Tuning a minibinder for ribosomal protein S24e

The target is 30S ribosomal protein S24e from Candidatus Pacearchaeota.

Target sequence: MNIEREFRNNLLKRKEIELEVESESNSGYEGIRKIIVEKFGSDGSLVVVKKLAGNFGSNKFHASVFIYDSQEAIGKTEIKKKEKKK

Starting binder sequence: SMEYLRQVERYIRWGDRLVDRLLRGDDSAIPSMAYVVIEMAQLLLKLVEDGDIREGLREQIREARAGASKKSLIEAFRSAESVVKEYFQ

The two are predicted to dock like this:
Amino acid sequence: MNIEREFRNNLLKRKEIELEVESESNSGYEGIRKIIVEKFGSDGSLVVVKKLAGNFGSNKFHASVFIYDSQEAIGKTEIKKKEKKK
Amino acid sequence: SMEYLRQVERYIRWGDRLVDRLLRGDDSAIPSMAYVVIEMAQLLLKLVEDGDIREGLREQIREARAGASKKSLIEAFRSAESVVKEYFQ
């Protein structure tokens, strides 16, 4: 597992993580969540996996993950996003 | 309004170029980056209603005016850009 980018977003109250995992470590979205919880000591309910991608034949997967500071922060952005798209 | 968003988008394009310069070690871009951070935050204060985001934007202005570091300016710019993406895309 390799952290490719780590960014603190103080307006949206979240950490934005780009990471690379090997296929043996990739158990889907829940596997990525567990890796993040263990690596960052985060509450799993505050972790949002935005993207998990890899190519056929590759042993590497790319994941984009947000770690929010609170449930309130998730509610403001993830729920507000749905309302604005409506 | 559409006009405020168009101005914000122009600042985003300029800010992206300034970040590239800063990441390459061209610290002469710092004053321009601070200007972009301030101007974007002022425009976003006309568009954003969320009180916590508004307070964060005001803090960005205060910090940029007080001489924020290169790292802080890049983070402020990227955070404001994220607000545009999440709330106005």
């Amino acid at each position: 597992m390799n952290i490719e980018r780590e960014f603190r977003n103080n307006l949206l109250k979240r950490k934005e993580i780009e990471l690379e995992v090997e296929s043996e470590s990739n158990s889907g979205y829940e596997g990525i969540r567990k890796i993040i919880v263990e690596k960052f000591g985060s509450d799993g309910s505050l972790v949002v996996v935005k993207k998990l991608a890899g190519n056929f034949g590759s042993n590497k997967f790319h994941a984009s993950v947000f770690i929010y500071d609170s449930q309130e922060a998730i509610g403001k952005t993830e729920i507000k996003k749905k309302e604005k798209k409506k | 309004s559409m006009e405020y968003l168009r101005q914000v988008e122009r600042y985003i394009r300029w800010g992206d170029r300034l970040v590239d310069r800063l990441l390459r070690g061209d610290d002469s871009a710092i004053p321009s980056m601070a200007y972009v951070v301030i101007e974007m935050a002022q425009l976003l204060l006309k568009l954003v209603e969320d009180g916590d985001i508004r307070e964060g934007l005001r803090e960005q202005i205060r910090e940029a005016r007080a001489g924020a570091s290169k790292k802080s300016l890049i983070e402020a710019f990227r955070s404001a850009e994220s607000v545009v993406k999440e709330y106005f895309q």

All structures and binding effects described here are computed predictions, with no experimental measurements behind them.

Q: The starting design is the first baseline. What happens when E75R reverses a charge in the binder's helix 4?

A: Computed binding stays about the same. Glu75 rests against Phe7 on a strand of the target, and arginine does too, probably because both have a run of carbon atoms that can lie along a ring. Nearby, the binder's Ser79 loses its hydrogen bond to target Asn9, with no evident net cost. The baseline keeps Glu75.

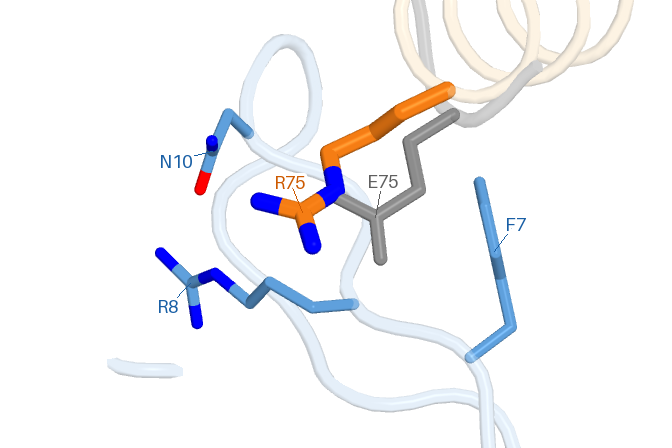
E75R beside target Phe7, Arg8 and Asn10, with the old side chain in gray, the new one in orange and the target's residues in blue. Only one of the repeated predictions is pictured each time, with dashes for its possible hydrogen bonds; only those that persist from model to model count as bonds in the text.

Q: How does an aromatic ring fare at the same position, with E75F?

A: The predicted effect is negative. Phe75 meets target Phe7, as glutamate does, but pairing the two rings brings no advantage. The bond from binder Ser79 to target Asn9 disappears again. Since arginine also loses it and holds level, that loss alone cannot explain the decline. The mutation is dropped.

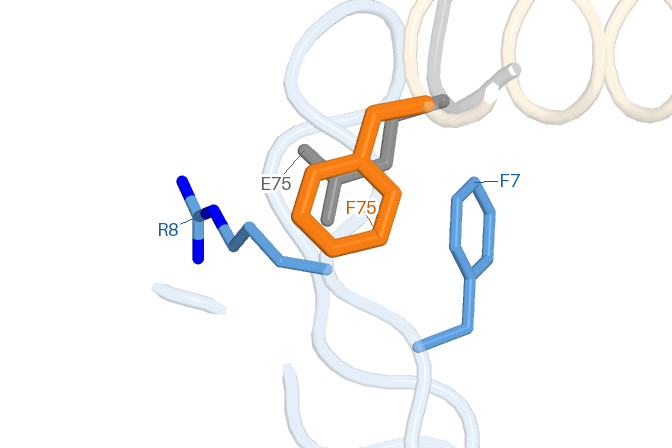
E75F with target Phe7 and Arg8.

Q: What does D50A do in a loop of the binder?

A: It is predicted to diminish binding. Asp50 lies against Lys76, in a target helix, and forms a salt bridge with it, while alanine makes no lasting contact with the target. The lost charge pair is the likely cause, even though the binder's Asp52 also pairs with this lysine in the baseline. Asp50 stays.

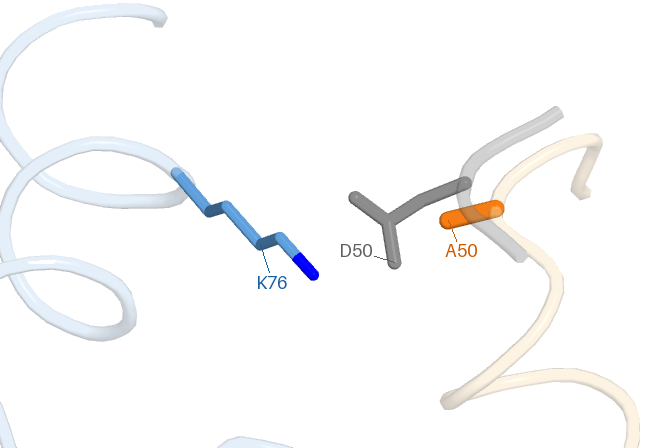
D50A with target Lys76.

Q: E86Q turns an acid in binder helix 4 into an amide of similar size. What follows?

A: Computed binding goes down. Glu86 forms salt bridges with target Arg14 and Lys81 and leans on target Thr77. Glutamine keeps the Thr77 contact and hydrogen-bonds to Arg14, but cannot form salt bridges. With the shape so little altered, the charge appears to be what matters, and Glu86 is retained.

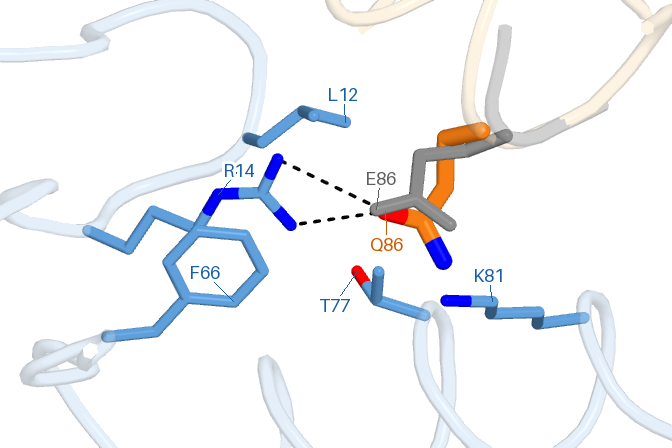
E86Q among target residues including Arg14, Thr77 and Lys81.

Q: What if E75F is combined with S79Q, one turn further along helix 4?

A: The pair is predicted to be damaging. Phe75 now touches target Arg8 as well as Phe7. Ser79 in the baseline bonds to target Asn9 and contacts Leu11, whereas the longer glutamine spreads across Phe7, Asn9, Asn10 and Leu11 and bonds to the backbone of Asn10.

Meanwhile, Leu57 and Gln60 in binder helix 3 lose their hold on target Leu11, so the new contacts may come at the expense of the fit around that loop. E75F is already unfavorable alone, which leaves the share of S79Q uncertain. Neither is kept.

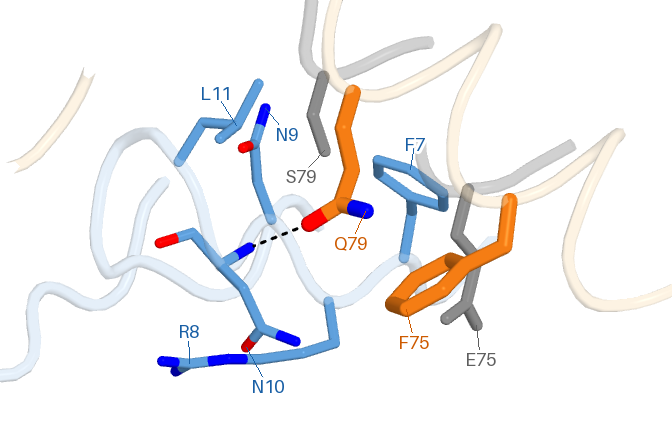
S79Q and E75F with the target stretch from Phe7 to Leu11.

Q: What comes of making R78D and V83W together in helix 4?

A: The predicted effect is strongly negative. In the baseline, Arg78 lies against target Phe7, and Val83 sits against Leu11 and Leu12 in the target loop. The mutant cannot be placed on the target with confidence, so it has no contacts to interpret. Aspartate may be too short to cover the ring, or tryptophan too bulky for the space by the leucines. This step cannot separate the two, and both are discarded.

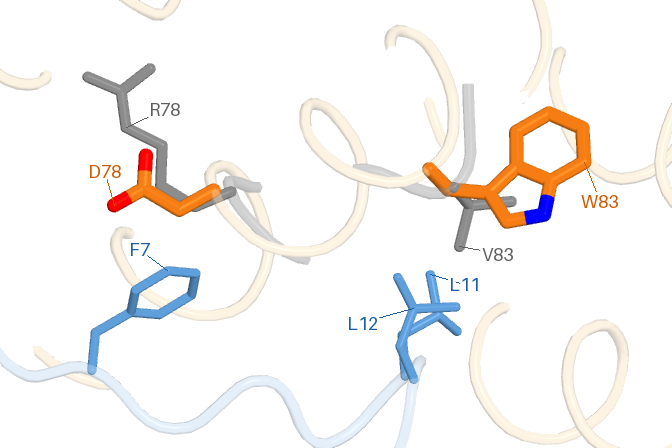
V83W and R78D with target Phe7, Leu11 and Leu12.

Q: A80G removes a methyl group from binder helix 4. What is the result?

A: Computed binding goes up. Alanine and glycine both only graze target Leu11, and the differences appear elsewhere: binder Arg78 gains contact with target Arg5, while binder Ser82 loses its hydrogen bond to Asn9. Glycine usually destabilizes a helix, but here the extra room may let this one settle differently against the target. The contacts do not establish that explanation. A80G joins the baseline.

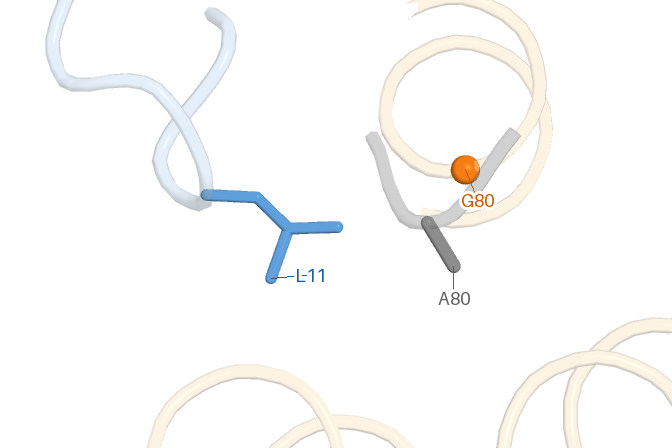
A80G with target Leu11.

Q: How does the new baseline respond to two added acids in helix 4, R78E and Y87E?

A: Together they are predicted to diminish binding. Arg78 touches target Phe7 and Arg5, putting two positive charges side by side. Glu78 replaces that pairing with a salt bridge to Arg5 and still reaches Phe7. Tyr87 makes light contact with target Leu12, Lys76 and Thr77, while Glu87 merely brushes Lys80.

Elsewhere, binder Glu75 gains contact with Phe7, and binder Glu86 fits less closely against Arg14. The loss of the tyrosine could outweigh the new salt bridge, but neither mutation is tested alone. Both are set aside.

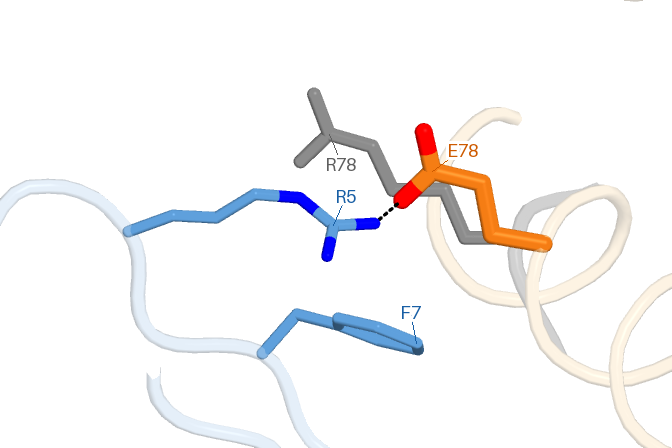
R78E with target Arg5 and Phe7.

Q: What happens when G56I adds a branched side chain to binder helix 3?

A: Computed binding falls sharply. Gly56 sits at the edge of contact with target Leu11, and with isoleucine there the complex has no reliable predicted arrangement. One plausible reading is that the glycine leaves space the target loop needs. Gly56 remains.

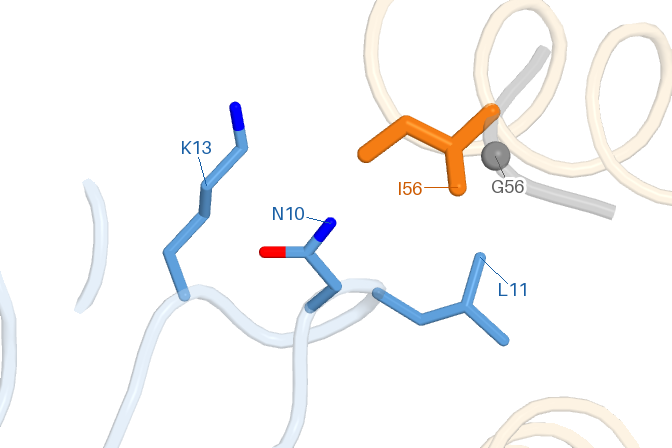
G56I with target Asn10, Leu11 and Lys13.

Q: I53W in helix 3 and G80I in helix 4 both add bulk near target Leu11. How do they fare together?

A: The predicted effect is negative. Ile53 only skims target Leu11 and Leu12, whereas tryptophan makes firmer contact with Leu11. Ile80 touches Leu11 no more than glycine does. Binder Asp52 and Glu75 gain contact with target Lys76 and Phe7, respectively, but binder Asp50 loses its salt bridge to Lys76 and Ser79 sits less snugly against Asn9. The added bulk may shift the binder, though neither mutation can be singled out. The baseline is unchanged.

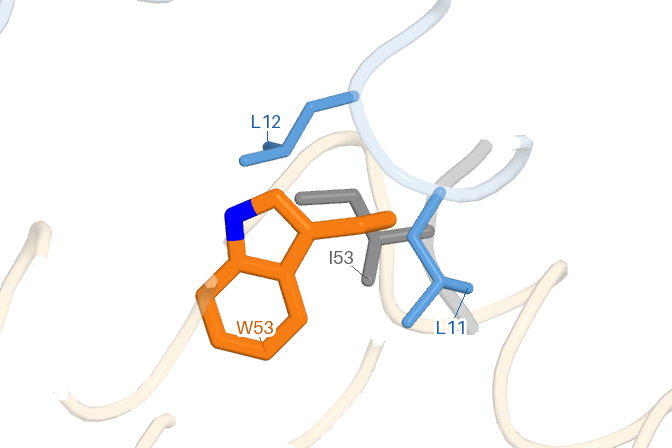
I53W with target Leu11 and Leu12.

Q: What does S79V do on its own?

A: It is predicted to be very damaging. Binder Ser79 hydrogen-bonds to target Asn9 and nestles against both Asn9 and Leu11. With valine, the prediction offers no trustworthy binding arrangement. Valine lacks the hydroxyl and branches close to the backbone. Since E75R loses the same hydrogen bond at little cost, crowding may matter more than the bond itself. Ser79 is kept.

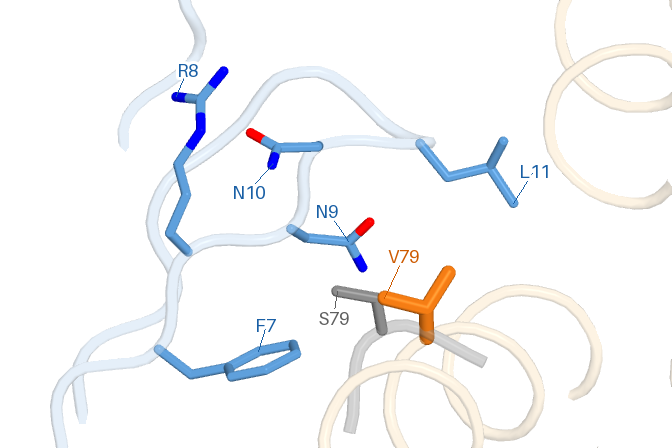
S79V with the target stretch from Phe7 to Leu11.

Q: What is the effect of D16H in binder helix 1 together with K85R in helix 4?

A: The pair is predicted to boost binding. Neither position makes a persistent contact with the target, before or after, so the contacts do not explain the gain. An influence on the binder's own fold or overall charge is possible, and the credit cannot be divided. Both mutations enter the baseline.

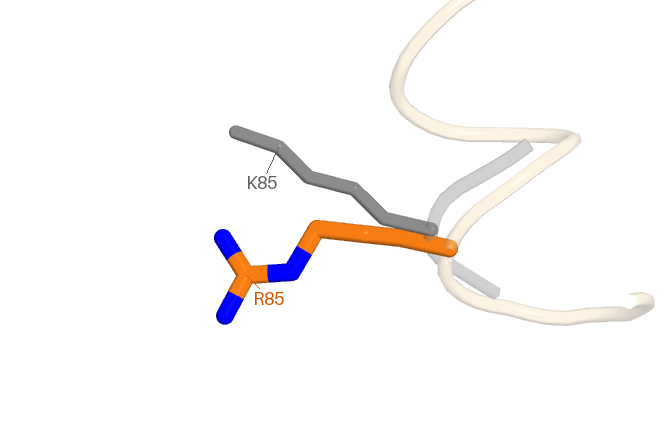
K85R, with no target residue near enough to be drawn.

Q: Back at binder position 86, what follows from the short amide of E86N?

A: Computed binding goes down steeply. In this baseline, Glu86 forms a salt bridge with target Arg14 and rests on Thr77, although it also lies near the target's negative Glu78. Asparagine retains only a faint touch on Thr77. Binder Ser82 trades its hydrogen bond to target Glu16 for one to Asn9, and binder Arg78 slips off Arg5. Asparagine probably lacks both the charge to pair with Arg14 and the reach that lets glutamine bond to it. Glu86 stays.

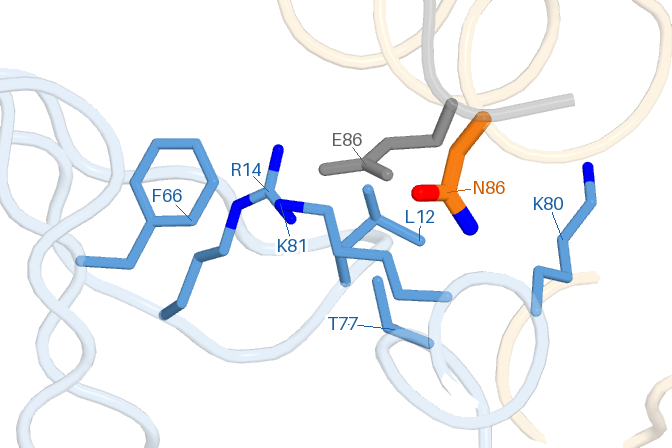
E86N among target residues including Arg14, Thr77 and Lys81.

Q: F88A trims a ring from the loop at the binder's C-terminal end. What changes?

A: The predicted effect is strongly negative. Phe88 makes only glancing contact with target Lys84, and alanine has no stable contact at all. Binder Tyr87 gains a hydrogen bond to the backbone of target Lys76, while binder Arg78 loses touch with Arg5. These shifts hardly account for so large a drop, and the ring may instead support the binder's own structure. Phe88 is retained.

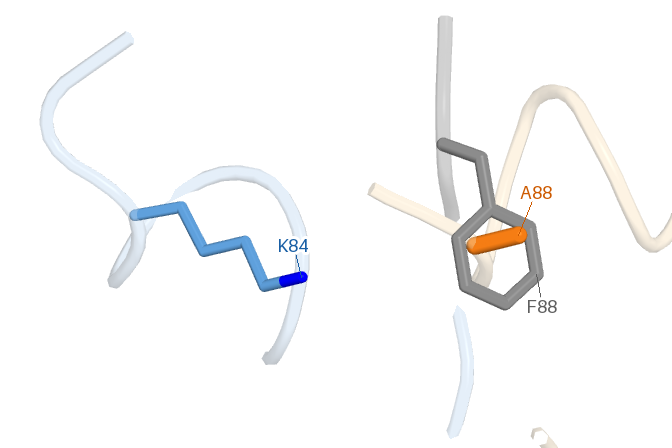
F88A with target Lys84.

Q: How does Q60Y fare in binder helix 3?

A: It is predicted to diminish binding greatly. Glutamine and tyrosine both lie against target Leu11, so the contacts give no clear reason. A broad, rigid ring may fit this spot less well than a flexible chain. The baseline keeps Gln60.

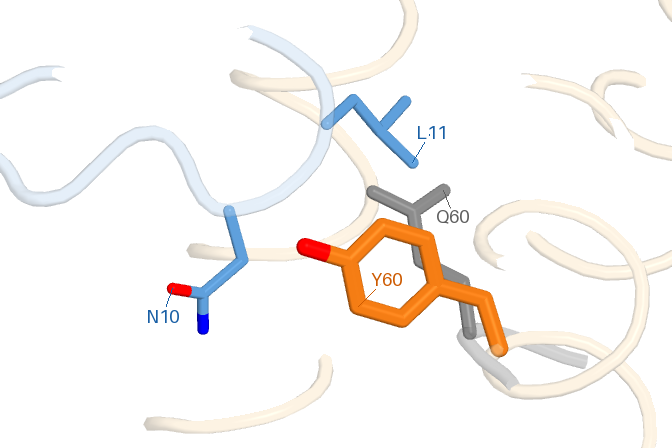
Q60Y with target Asn10 and Leu11.

Q: What happens when E75Q neutralizes binder position 75?

A: Computed binding goes down. Glu75 only brushes target Phe7 and Arg8 in this baseline, while glutamine settles onto Phe7 and bonds to the backbone of Arg8. Binder Ser82 and Tyr87 also gain hydrogen bonds, to target Asn9 and the Lys76 backbone. However, binder Ser79 loses both its bond and its close fit to Asn9, and Arg78 leaves target Arg5. The rearrangement as a whole may cost more than it supplies, though no single contact explains it. E75Q is dropped.

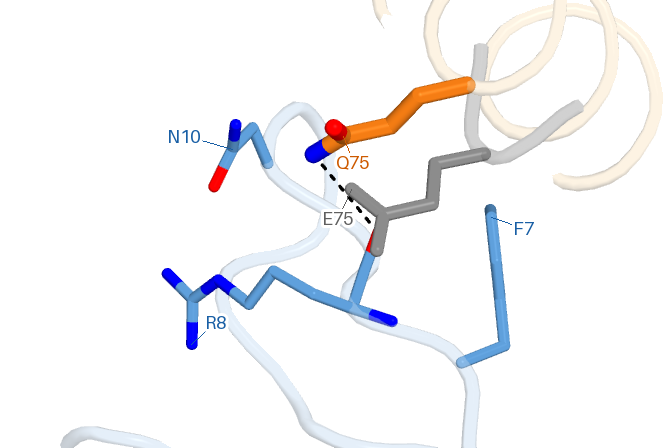
E75Q with target Phe7, Arg8 and Asn10.

Q: What does R78W do in binder helix 4?

A: It is predicted to be advantageous. Arg78 lies across target Arg5 and Phe7, with its positive charge next to that of Arg5. Tryptophan covers the same residues without that repulsion, and its broad ring plausibly suits both an aromatic neighbor and the flat end of an arginine. Binder Glu75 gains firmer contact with Phe7, although binder Arg85 now comes near the positive Arg5. R78W is carried into the baseline.

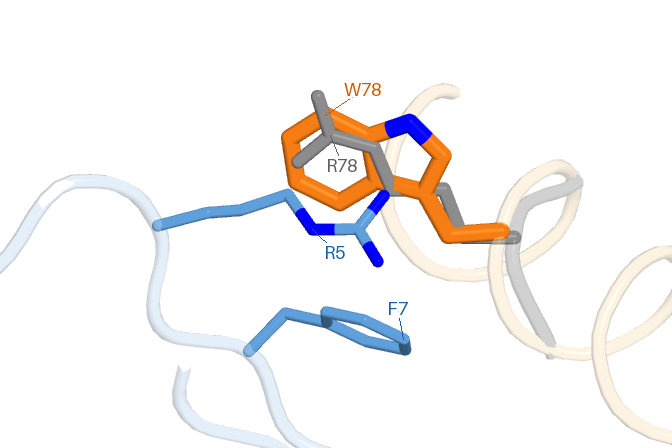
R78W with target Arg5 and Phe7.

Q: E86D shortens the acid at binder position 86. What is the result?

A: It is predicted to be tolerated, with essentially no change in binding. Aspartate keeps the salt bridge to target Arg14 and the contact with Thr77. It lies less closely along Arg14, but also avoids the negative target Glu78. Binder Ile53 gains contact with target Leu12, binder Tyr87 touches and bonds to Thr77, and binder Arg85 no longer sits near Arg5. Set beside the two amides, this suggests that charge matters more than length here. With no clear gain, Glu86 remains.

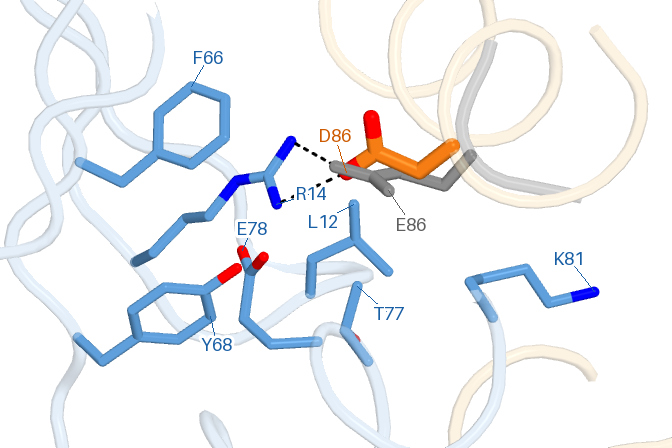
E86D among target residues including Arg14, Thr77 and Glu78.

The best design overall carries D16H, R78W, A80G and K85R. Its interface is modelled with confidence, and its predicted binding is far better than that of the starting design.

Final binder sequence: SMEYLRQVERYIRWGHRLVDRLLRGDDSAIPSMAYVVIEMAQLLLKLVEDGDIREGLREQIREARAGASKKSLIEAFWSGESVVREYFQ

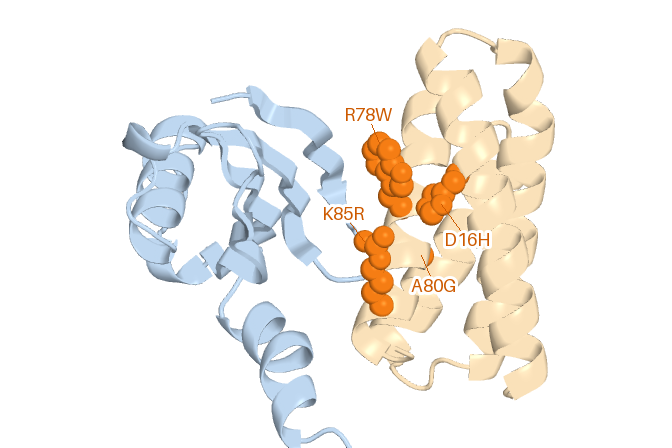
The final complex, with the target in pale blue, the binder in pale orange and side chains that differ from the start as orange spheres.

For this target, the predictions favor a binder that lays helix 4 along the stretch from Arg5 to Arg14, with helix 3 helping to enclose Leu11. They favor tryptophan at binder position 78 over target Arg5 and Phe7, and glutamate or arginine at 75 over phenylalanine or glutamine. They also favor acids facing the target's positive residues: Asp50 at Lys76, which Asp52 pairs with too, and glutamate or aspartate at 86 for Arg14. Removing the charge at 50 or 86 lowers computed binding.

Around the target's Asn9 to Leu12 loop, the predictions favor a close fit without added bulk. Binder Leu57, Gln60 and Val83 supply the contact with the leucines, small polar Ser79 meets Asn9, and glycine suits 56 and 80. Isoleucine at 56, tyrosine at 60 and valine at 79 are the clearest choices to avoid. Finally, the predictions favor keeping Phe88 and the His16 and Arg85 pair, although direct contacts explain little of their value.